# A minibinder against the sheet of a gp53-like domain

A tryptophan lay among methionine, leucine, isoleucine, valine and phenylalanine side chains on the strands of the target, a gp53-like domain-containing protein from Enterobacterales. A 65-residue minibinder with three helices was modelled against this largely hydrophobic face. Nothing was tested at the bench: all structures and effects on binding were computed.

Target sequence: MGSFKSRLTMNGYMLLPGGLIIQWGRVPLDYSMEHGSYAVPGGSVHKYKGSSLFPIAFPTSLMCITSTSNDVPNTYISSVYPASTREFGWSYQSTQAYNPAGSGSNSFCWVAFGF

Starting binder: DELDEEADQFLKMLRAQFSSPEEIADVLMNLYAKAQKASKKKGKKKKGFDYFARFFRILRSKLQS

Co-folded model of the target and the binder:
Amino acid sequence: MGSFKSRLTMNGYMLLPGGLIIQWGRVPLDYSMEHGSYAVPGGSVHKYKGSSLFPIAFPTSLMCITSTSNDVPNTYISSVYPASTREFGWSYQSTQAYNPAGSGSNSFCWVAFGF
Amino acid sequence: DELDEEADQFLKMLRAQFSSPEEIADVLMNLYAKAQKASKKKGKKKKGFDYFARFFRILRSKLQS
């Protein structure tokens, strides 16, 4: 192997020795991805789910992924989870109602490891 | 250290996106815990985890400084 490959951008990756790959990014909250809701005093909580592609596919295995919220008022990030070597799934809940125009300024961050 | 520059670059990317050092630490600790569990169940995943564990120790040291 002659050199390391990296993409040091908002949604990026870093190839490390031993075939290890670390990837990271930010996913805008997409309020067009509603799949349900439930009532609460004063309004509703809306449930959203979807998936995102990794910046680069893991050649062998997605080993783990986790996330945290970043500038997410009125939103409860529920989870990120493995789906395949090319994509991961996500879900969250928000008082922000369905919007076919999609996302606003809110997003969540994630980090994944694999090889 | 062959991983030192990579650790600096990775932390620079996380600091640009995360709101605090505590948030970064929480995410990395959660990732480490999940990776450790995965490695105990599969032999090939143990080798990948060993490299990640080395990288994680460098990251943790830099976060504490």

Each mutant was made from the best design so far, called the reference, and compared with it. All mutations were in the binder.

## The strands around target W24 and V111

The first mutant, Q17T, was predicted to strengthen binding. In helix 1, the glutamine had rested on target M10 and hydrogen-bonded to its backbone, while its own backbone bonded to target R26 and N70. Threonine kept the M10 packing and the R26 bond, lacked the other bonds in this model, and added contact with target G25. Nearby, binder L14 now reached target W24. A shorter, less flexible side chain may have let the helix settle closer to the sheet. This mutant became the reference.

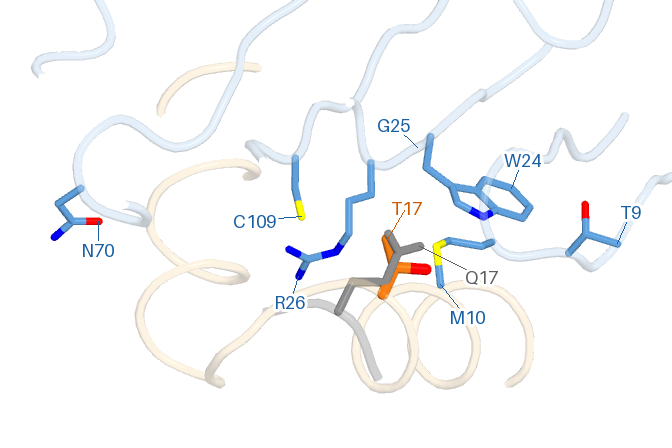
Q17T is shown near target M10, G25, R26 and N70, with the old side chain in gray, the new one in orange and target residues in blue. Only one of the repeated predictions is pictured each time, with dashes for its possible hydrogen bonds; only those that persist from model to model count as bonds in the text.

With L14Y/N30K, predicted affinity decreased sharply. Binder L14 in helix 1 had lain against target W24, and N30 in helix 2 against target T66, but the mutant could not be placed on the target with confidence. A bulky tyrosine may have crowded the tryptophan, although the lysine's share of the effect could not be separated. Neither mutation was kept.

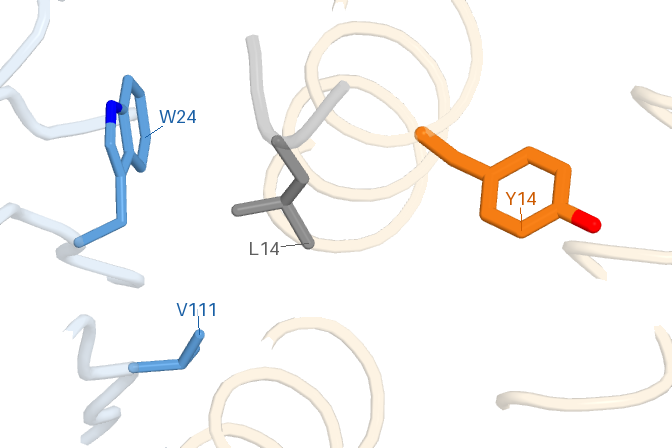
L14Y is overlaid on the reference pose beside target W24 and V111.

L31F scored far below the reference. From helix 2, the leucine had nestled among target C64, I65, T66, V111 and F113. Phenylalanine lost I65 but reached I22 and A112, so a shortage of contacts did not explain the result. Its rigid, flat ring probably fitted this patch less well than a branched aliphatic chain, and leucine stayed.

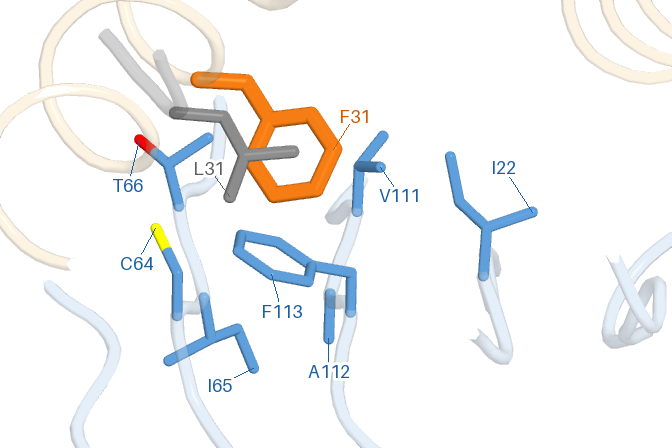
L31F is shown among target I22, C64, I65, T66, V111, A112 and F113.

## The rim at target L8 and F115

Q9E left predicted affinity essentially unchanged. The glutamine in helix 1 had touched target L8 and M14, whereas glutamate touched only M14. The two side chains are alike in size, and at this edge the new charge could presumably remain in water. The mutation was not adopted.

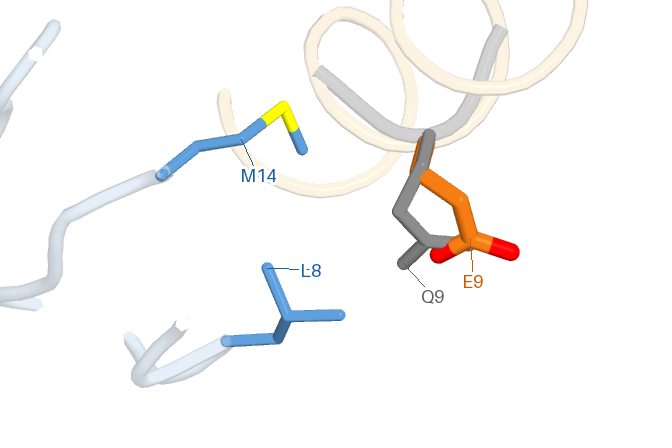
Q9E is shown next to target L8 and M14.

The loop mutant K44H also scored level with the reference. Lysine had only grazed target F115, and histidine only grazed target M63. Binder Q9 lost its contacts with target L8 and M14 in this model, another sign that they contributed little. Position 44 seemed too loosely engaged for the swap to matter, and it remained lysine.

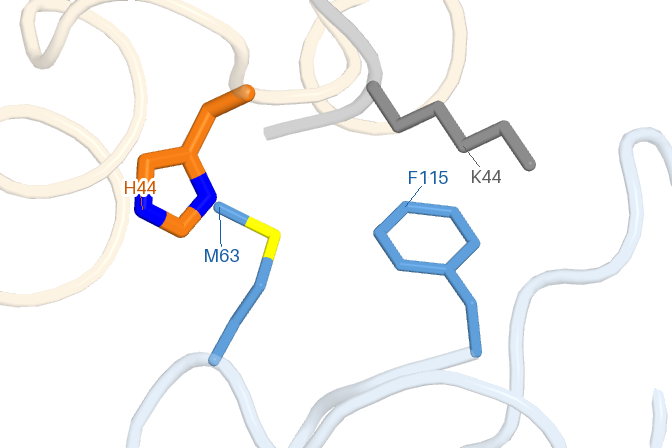
K44H is shown near target M63 and F115.

## From the target T68 loop across the sheet

The modelled interface deteriorated badly with F18Y/A35M. Binder F18, in the loop after helix 1, had covered target T68, C109 and V111. Tyrosine gave up T68 and formed a hydrogen bond to the backbone of target W110. In helix 2, methionine extended the alanine's contact with target F113 to M63 and C64.

Meanwhile, binder L14 came away from target W24, and T17 shifted from target G25 toward C109. The added bulk may have displaced the binder, though neither mutation could be blamed individually. The new hydrogen bond and extra packing did not compensate, and both mutations were dropped.

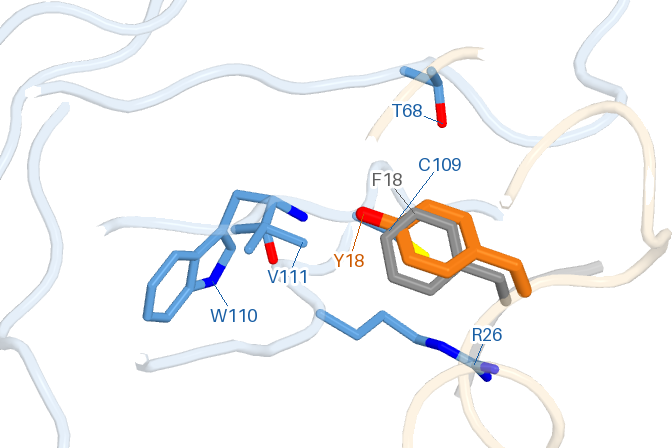
F18Y is shown with target R26, T68, C109, W110 and V111.

E23Y was predicted to bind much more weakly. The glutamate in helix 2 had leaned on target T68, close to the like charge of target D71. Removing that charge might have relieved repulsion, but the tyrosine mutant had no reliable bound pose and was rejected. A large aromatic ring may simply not have suited this polar loop.

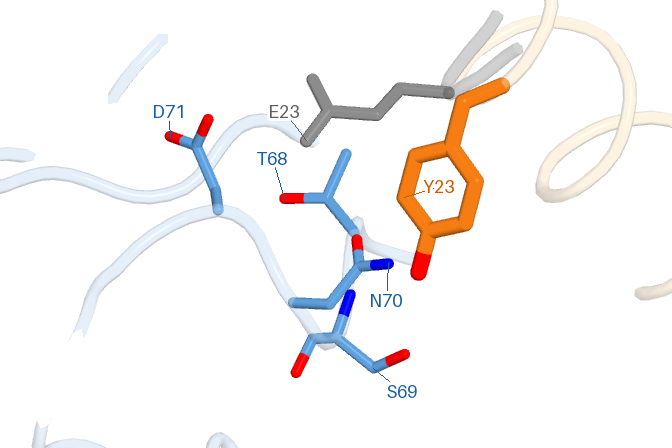
E23Y is overlaid on the reference pose beside target T68, S69, N70 and D71.

E23D, at the same position, made no appreciable difference to predicted binding. Aspartate preserved the T68 contact, no longer showed the close approach to D71, and hydrogen-bonded to target N70. A bond at a water-exposed site often earns little, because it replaces bonds to solvent. Either acid appeared acceptable here, and glutamate was retained.

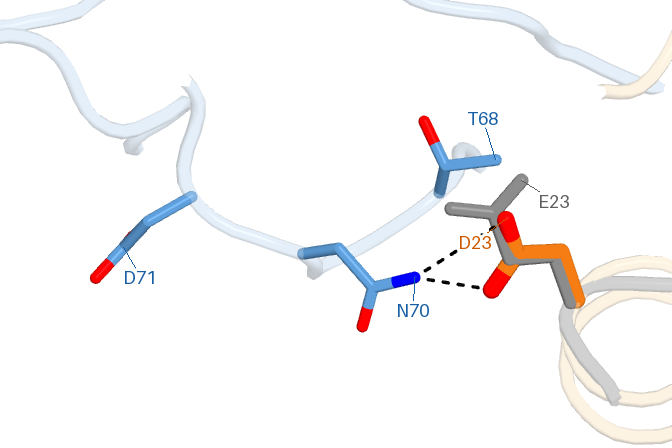
E23D is shown beside target T68, N70 and D71.

F10A was predicted to weaken binding severely. The ring in helix 1 had spanned target M14, I22 and W24, of which alanine reached only M14. Other contacts went too: binder L14 left target W24, and binder V27 left target S67 and T68. The phenylalanine apparently both filled a hydrophobic space and helped seat the rest of the binder, so it stayed.

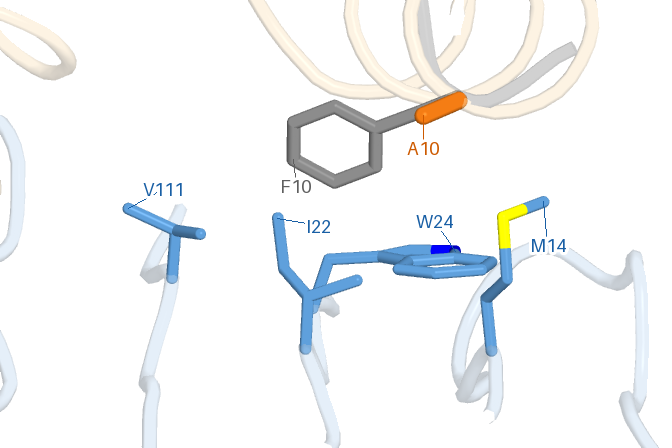
F10A is shown against target M14, I22, W24 and V111.

## The flanks at target W24, M63 and T66

The double mutant M13A/A35G was predicted to bind more tightly. Methionine in helix 1 had touched target L8, T9 and W24, and alanine kept only W24. In helix 2, A35 had rested on target F113, whereas glycine merely brushed F113 and C64.

The gains appeared elsewhere. Binder L14 reached target V111, L31 reached target A112, and the backbone of V27 hydrogen-bonded to target T66. Trimming the side chains plausibly let the helices sit closer to the sheet, although the benefit could not be assigned to either mutation alone. Both were carried forward in the new reference.

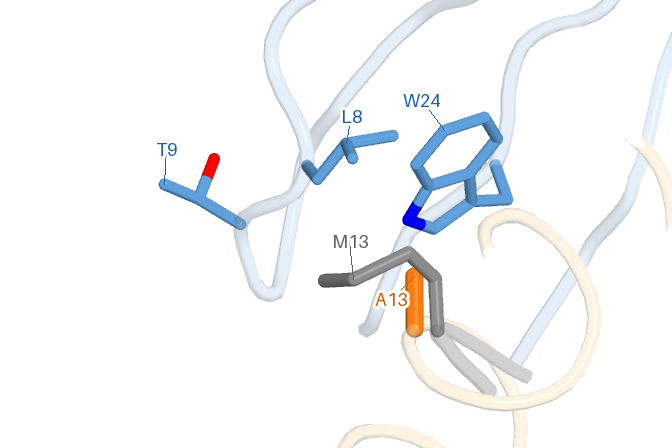
M13A is shown beside target L8, T9 and W24.

K42R scored about the same as this reference. Lysine, late in helix 2, had lain on target M63, while arginine made only glancing contact with L62 and M63. Both are long and positively charged, and the light packing seemed dispensable. The reference kept its lysine.

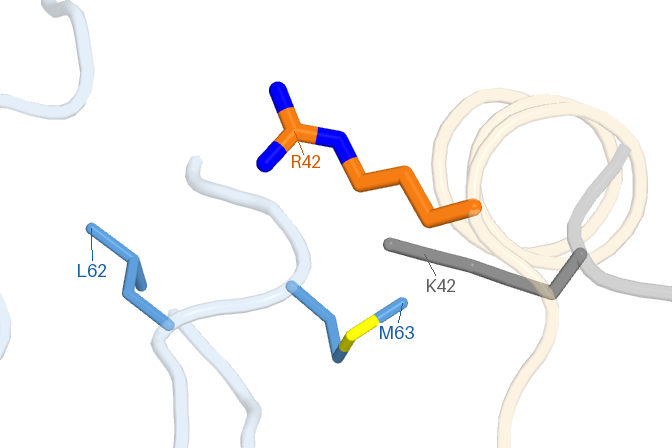
K42R is shown near target L62 and M63.

Predicted affinity held steady with S39L. The serine in helix 2 had made no consistent contact, and leucine reached target M63, F113 and F115. However, binder L31 lost target A112, and in helix 3, F49 lost target F113 and F52 lost target L20. The leucine seemed to trade existing hydrophobic packing for its own, and it was not kept.

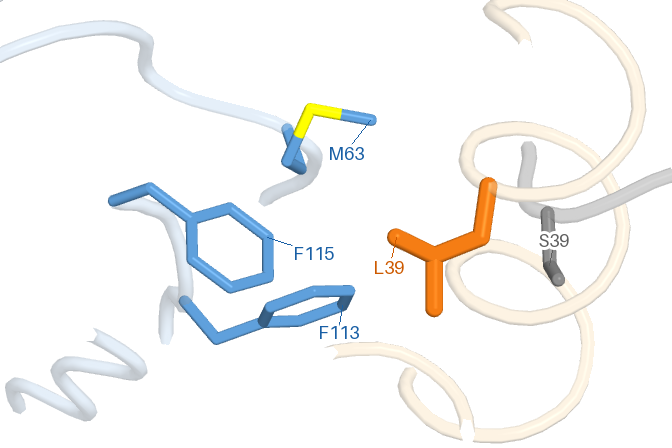
S39L is shown with target M63, F113 and F115.

For N30E, the modelled interface neither improved nor deteriorated appreciably. Glutamate lay against target T66 just as asparagine had. This position thus accepted a longer, negatively charged side chain, perhaps because its tip could stay solvated. Asparagine remained.

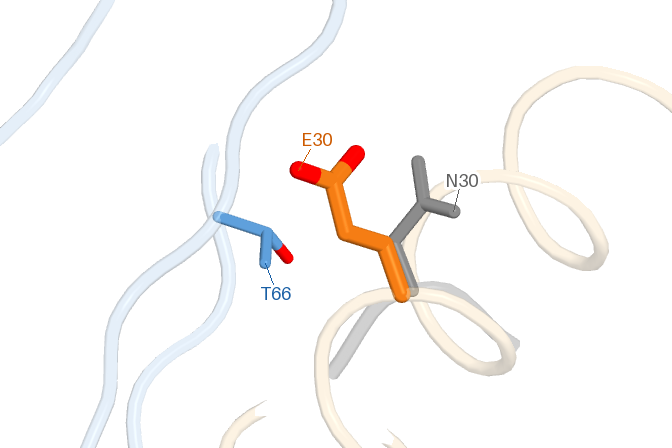
N30E is shown next to target T66.

## The target V111 patch and its borders

L31R scored far below the reference. The leucine had been surrounded by target C64, I65, T66, V111, A112 and F113, and with arginine no convincing complex emerged. Burying a charged group in this mostly nonpolar patch would cost its hydration without offering an acidic partner, which probably accounted for the loss. The mutant was discarded.

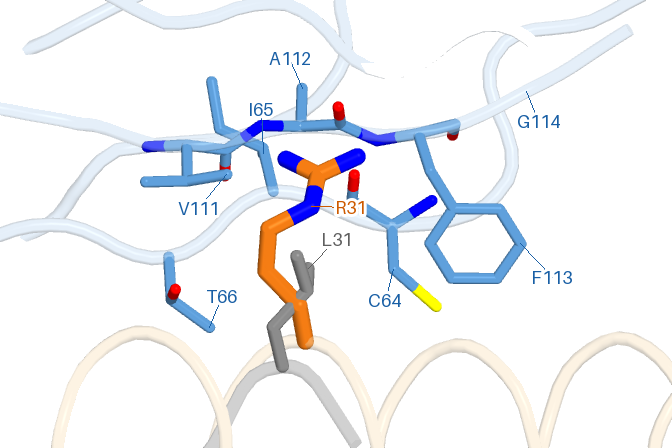
L31R is overlaid on the reference pose among target C64, I65, T66, V111, A112 and F113.

Predicted affinity also decreased steeply with L14T. Binder L14 had bridged target W24 and V111, and the threonine mutant's placement was too uncertain for its contacts to be read. Threonine is shorter, more polar and less favorable in a helix, so it likely could not maintain that bridge. Leucine stayed. Together with the earlier tyrosine-containing mutant, this suggested a need for a medium-sized hydrophobic side chain.

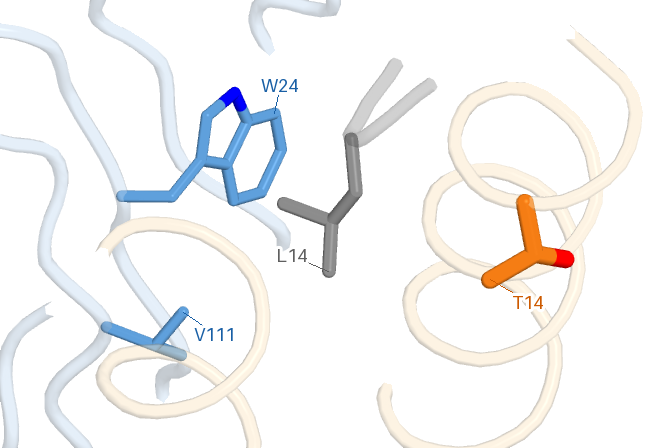
L14T is overlaid on the reference pose beside target W24 and V111.

L31F/A38N was predicted to weaken binding. Phenylalanine again lost target I65 while keeping the leucine's other partners. Further along helix 2, A38 had skimmed target M63 and C64, and asparagine hydrogen-bonded to the M63 backbone. Binder L14 lost target V111, while V27 and N30 lost their respective hydrogen bond and packing with target T66.

The ring may again have disturbed the fit. The setback was milder than for L31F alone, but the reference had changed in between, so the asparagine could not be credited. Neither mutation was retained.

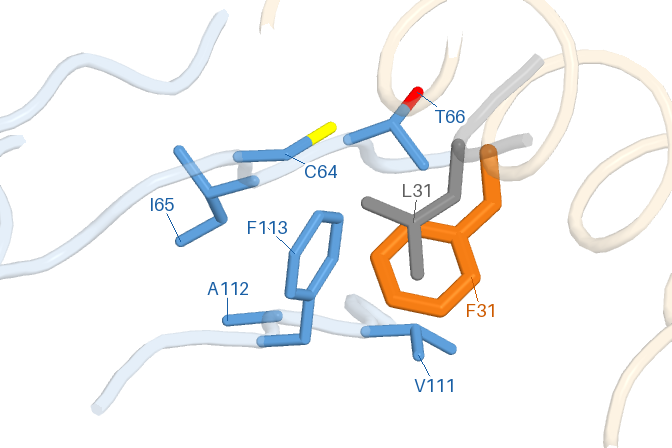
L31F, from the double mutant, is shown among target C64, I65, T66, V111, A112 and F113.

T17V/Y51V scored on a par with the reference. In that reference, binder T17 formed a hydrogen bond to the backbone of target M10. Valine, similar in shape but lacking the hydroxyl, lost this bond and exchanged target G25 for C109, while keeping the M10 packing and the backbone bond to R26. In helix 3, the valine replacing Y51 kept target P17 and traded G18 for L20.

Compact shape may have mattered more than the hydroxyl at position 17, although the two mutations could have offset each other. The reference was unchanged.

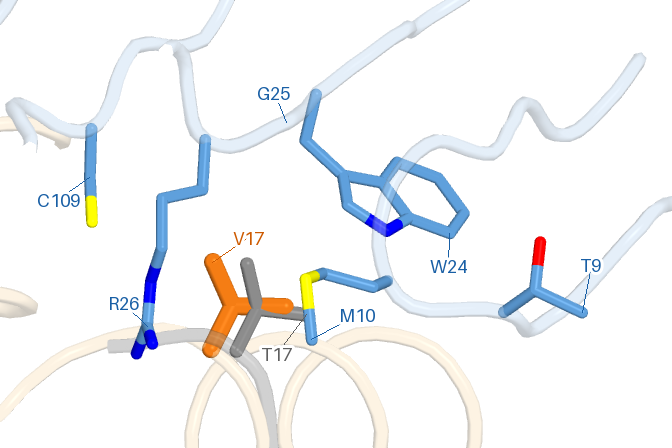
T17V is shown near target M10, G25, R26 and C109.

A13T was predicted to bind about as tightly as the reference. Threonine kept the alanine's contact with target W24 and added L8, but binder T17 lost its bond to the M10 backbone and its contact with G25. The gain and losses may have balanced, and alanine remained.

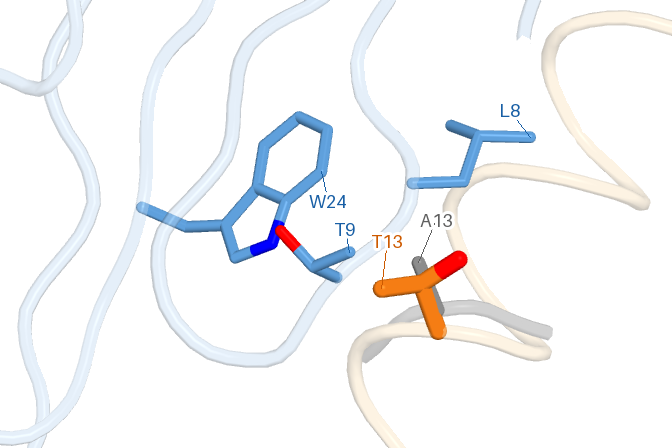
A13T is shown beside target L8, T9 and W24.

## The resulting interface

The best design carried M13A/Q17T/A35G. It was predicted to bind far more tightly than the starting binder, and its interface was modelled with confidence.

Final binder: DELDEEADQFLKALRATFSSPEEIADVLMNLYAKGQKASKKKGKKKKGFDYFARFFRILRSKLQS

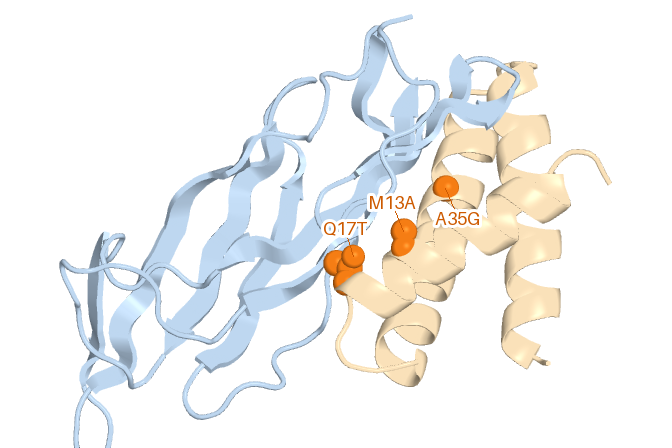
The whole final complex is shown with the target in pale blue, the binder in pale orange and the side chains that differ from the start as orange spheres.

The predictions favored a closely fitted hydrophobic core at three binder positions. These were a large nonpolar ring at 10 over target M14, I22 and W24, a leucine at 14 between target W24 and V111, and a leucine at 31 on the patch running from target C64 to F113 across neighboring strands. Binder F18, V27, F49, F52 and F55 extended the hydrophobic cover, and K34 bonded to the backbone of target I65, though none was tested by a single mutation.

Around that core, the predictions favored compact side chains: threonine at 17 against target M10 and G25, and small residues at 13 and 35, whose benefit was seen only as a pair. Either acid suited position 23 beside the target T68 loop, while positions 9, 30, 39, 42 and 44 tolerated the substitutions tried without gain.

The changes to avoid, according to the models, were shrinking F10, making L14 small and polar, putting arginine or phenylalanine at 31, and placing tyrosine at 23. Enlarging 18 and 35 together was also disfavored, as was pairing tyrosine at 14 with lysine at 30. Extra contacts and hydrogen bonds did not by themselves raise predicted affinity; the models favored side chains that appeared to let the binder's hydrophobic core lie snugly on the sheet.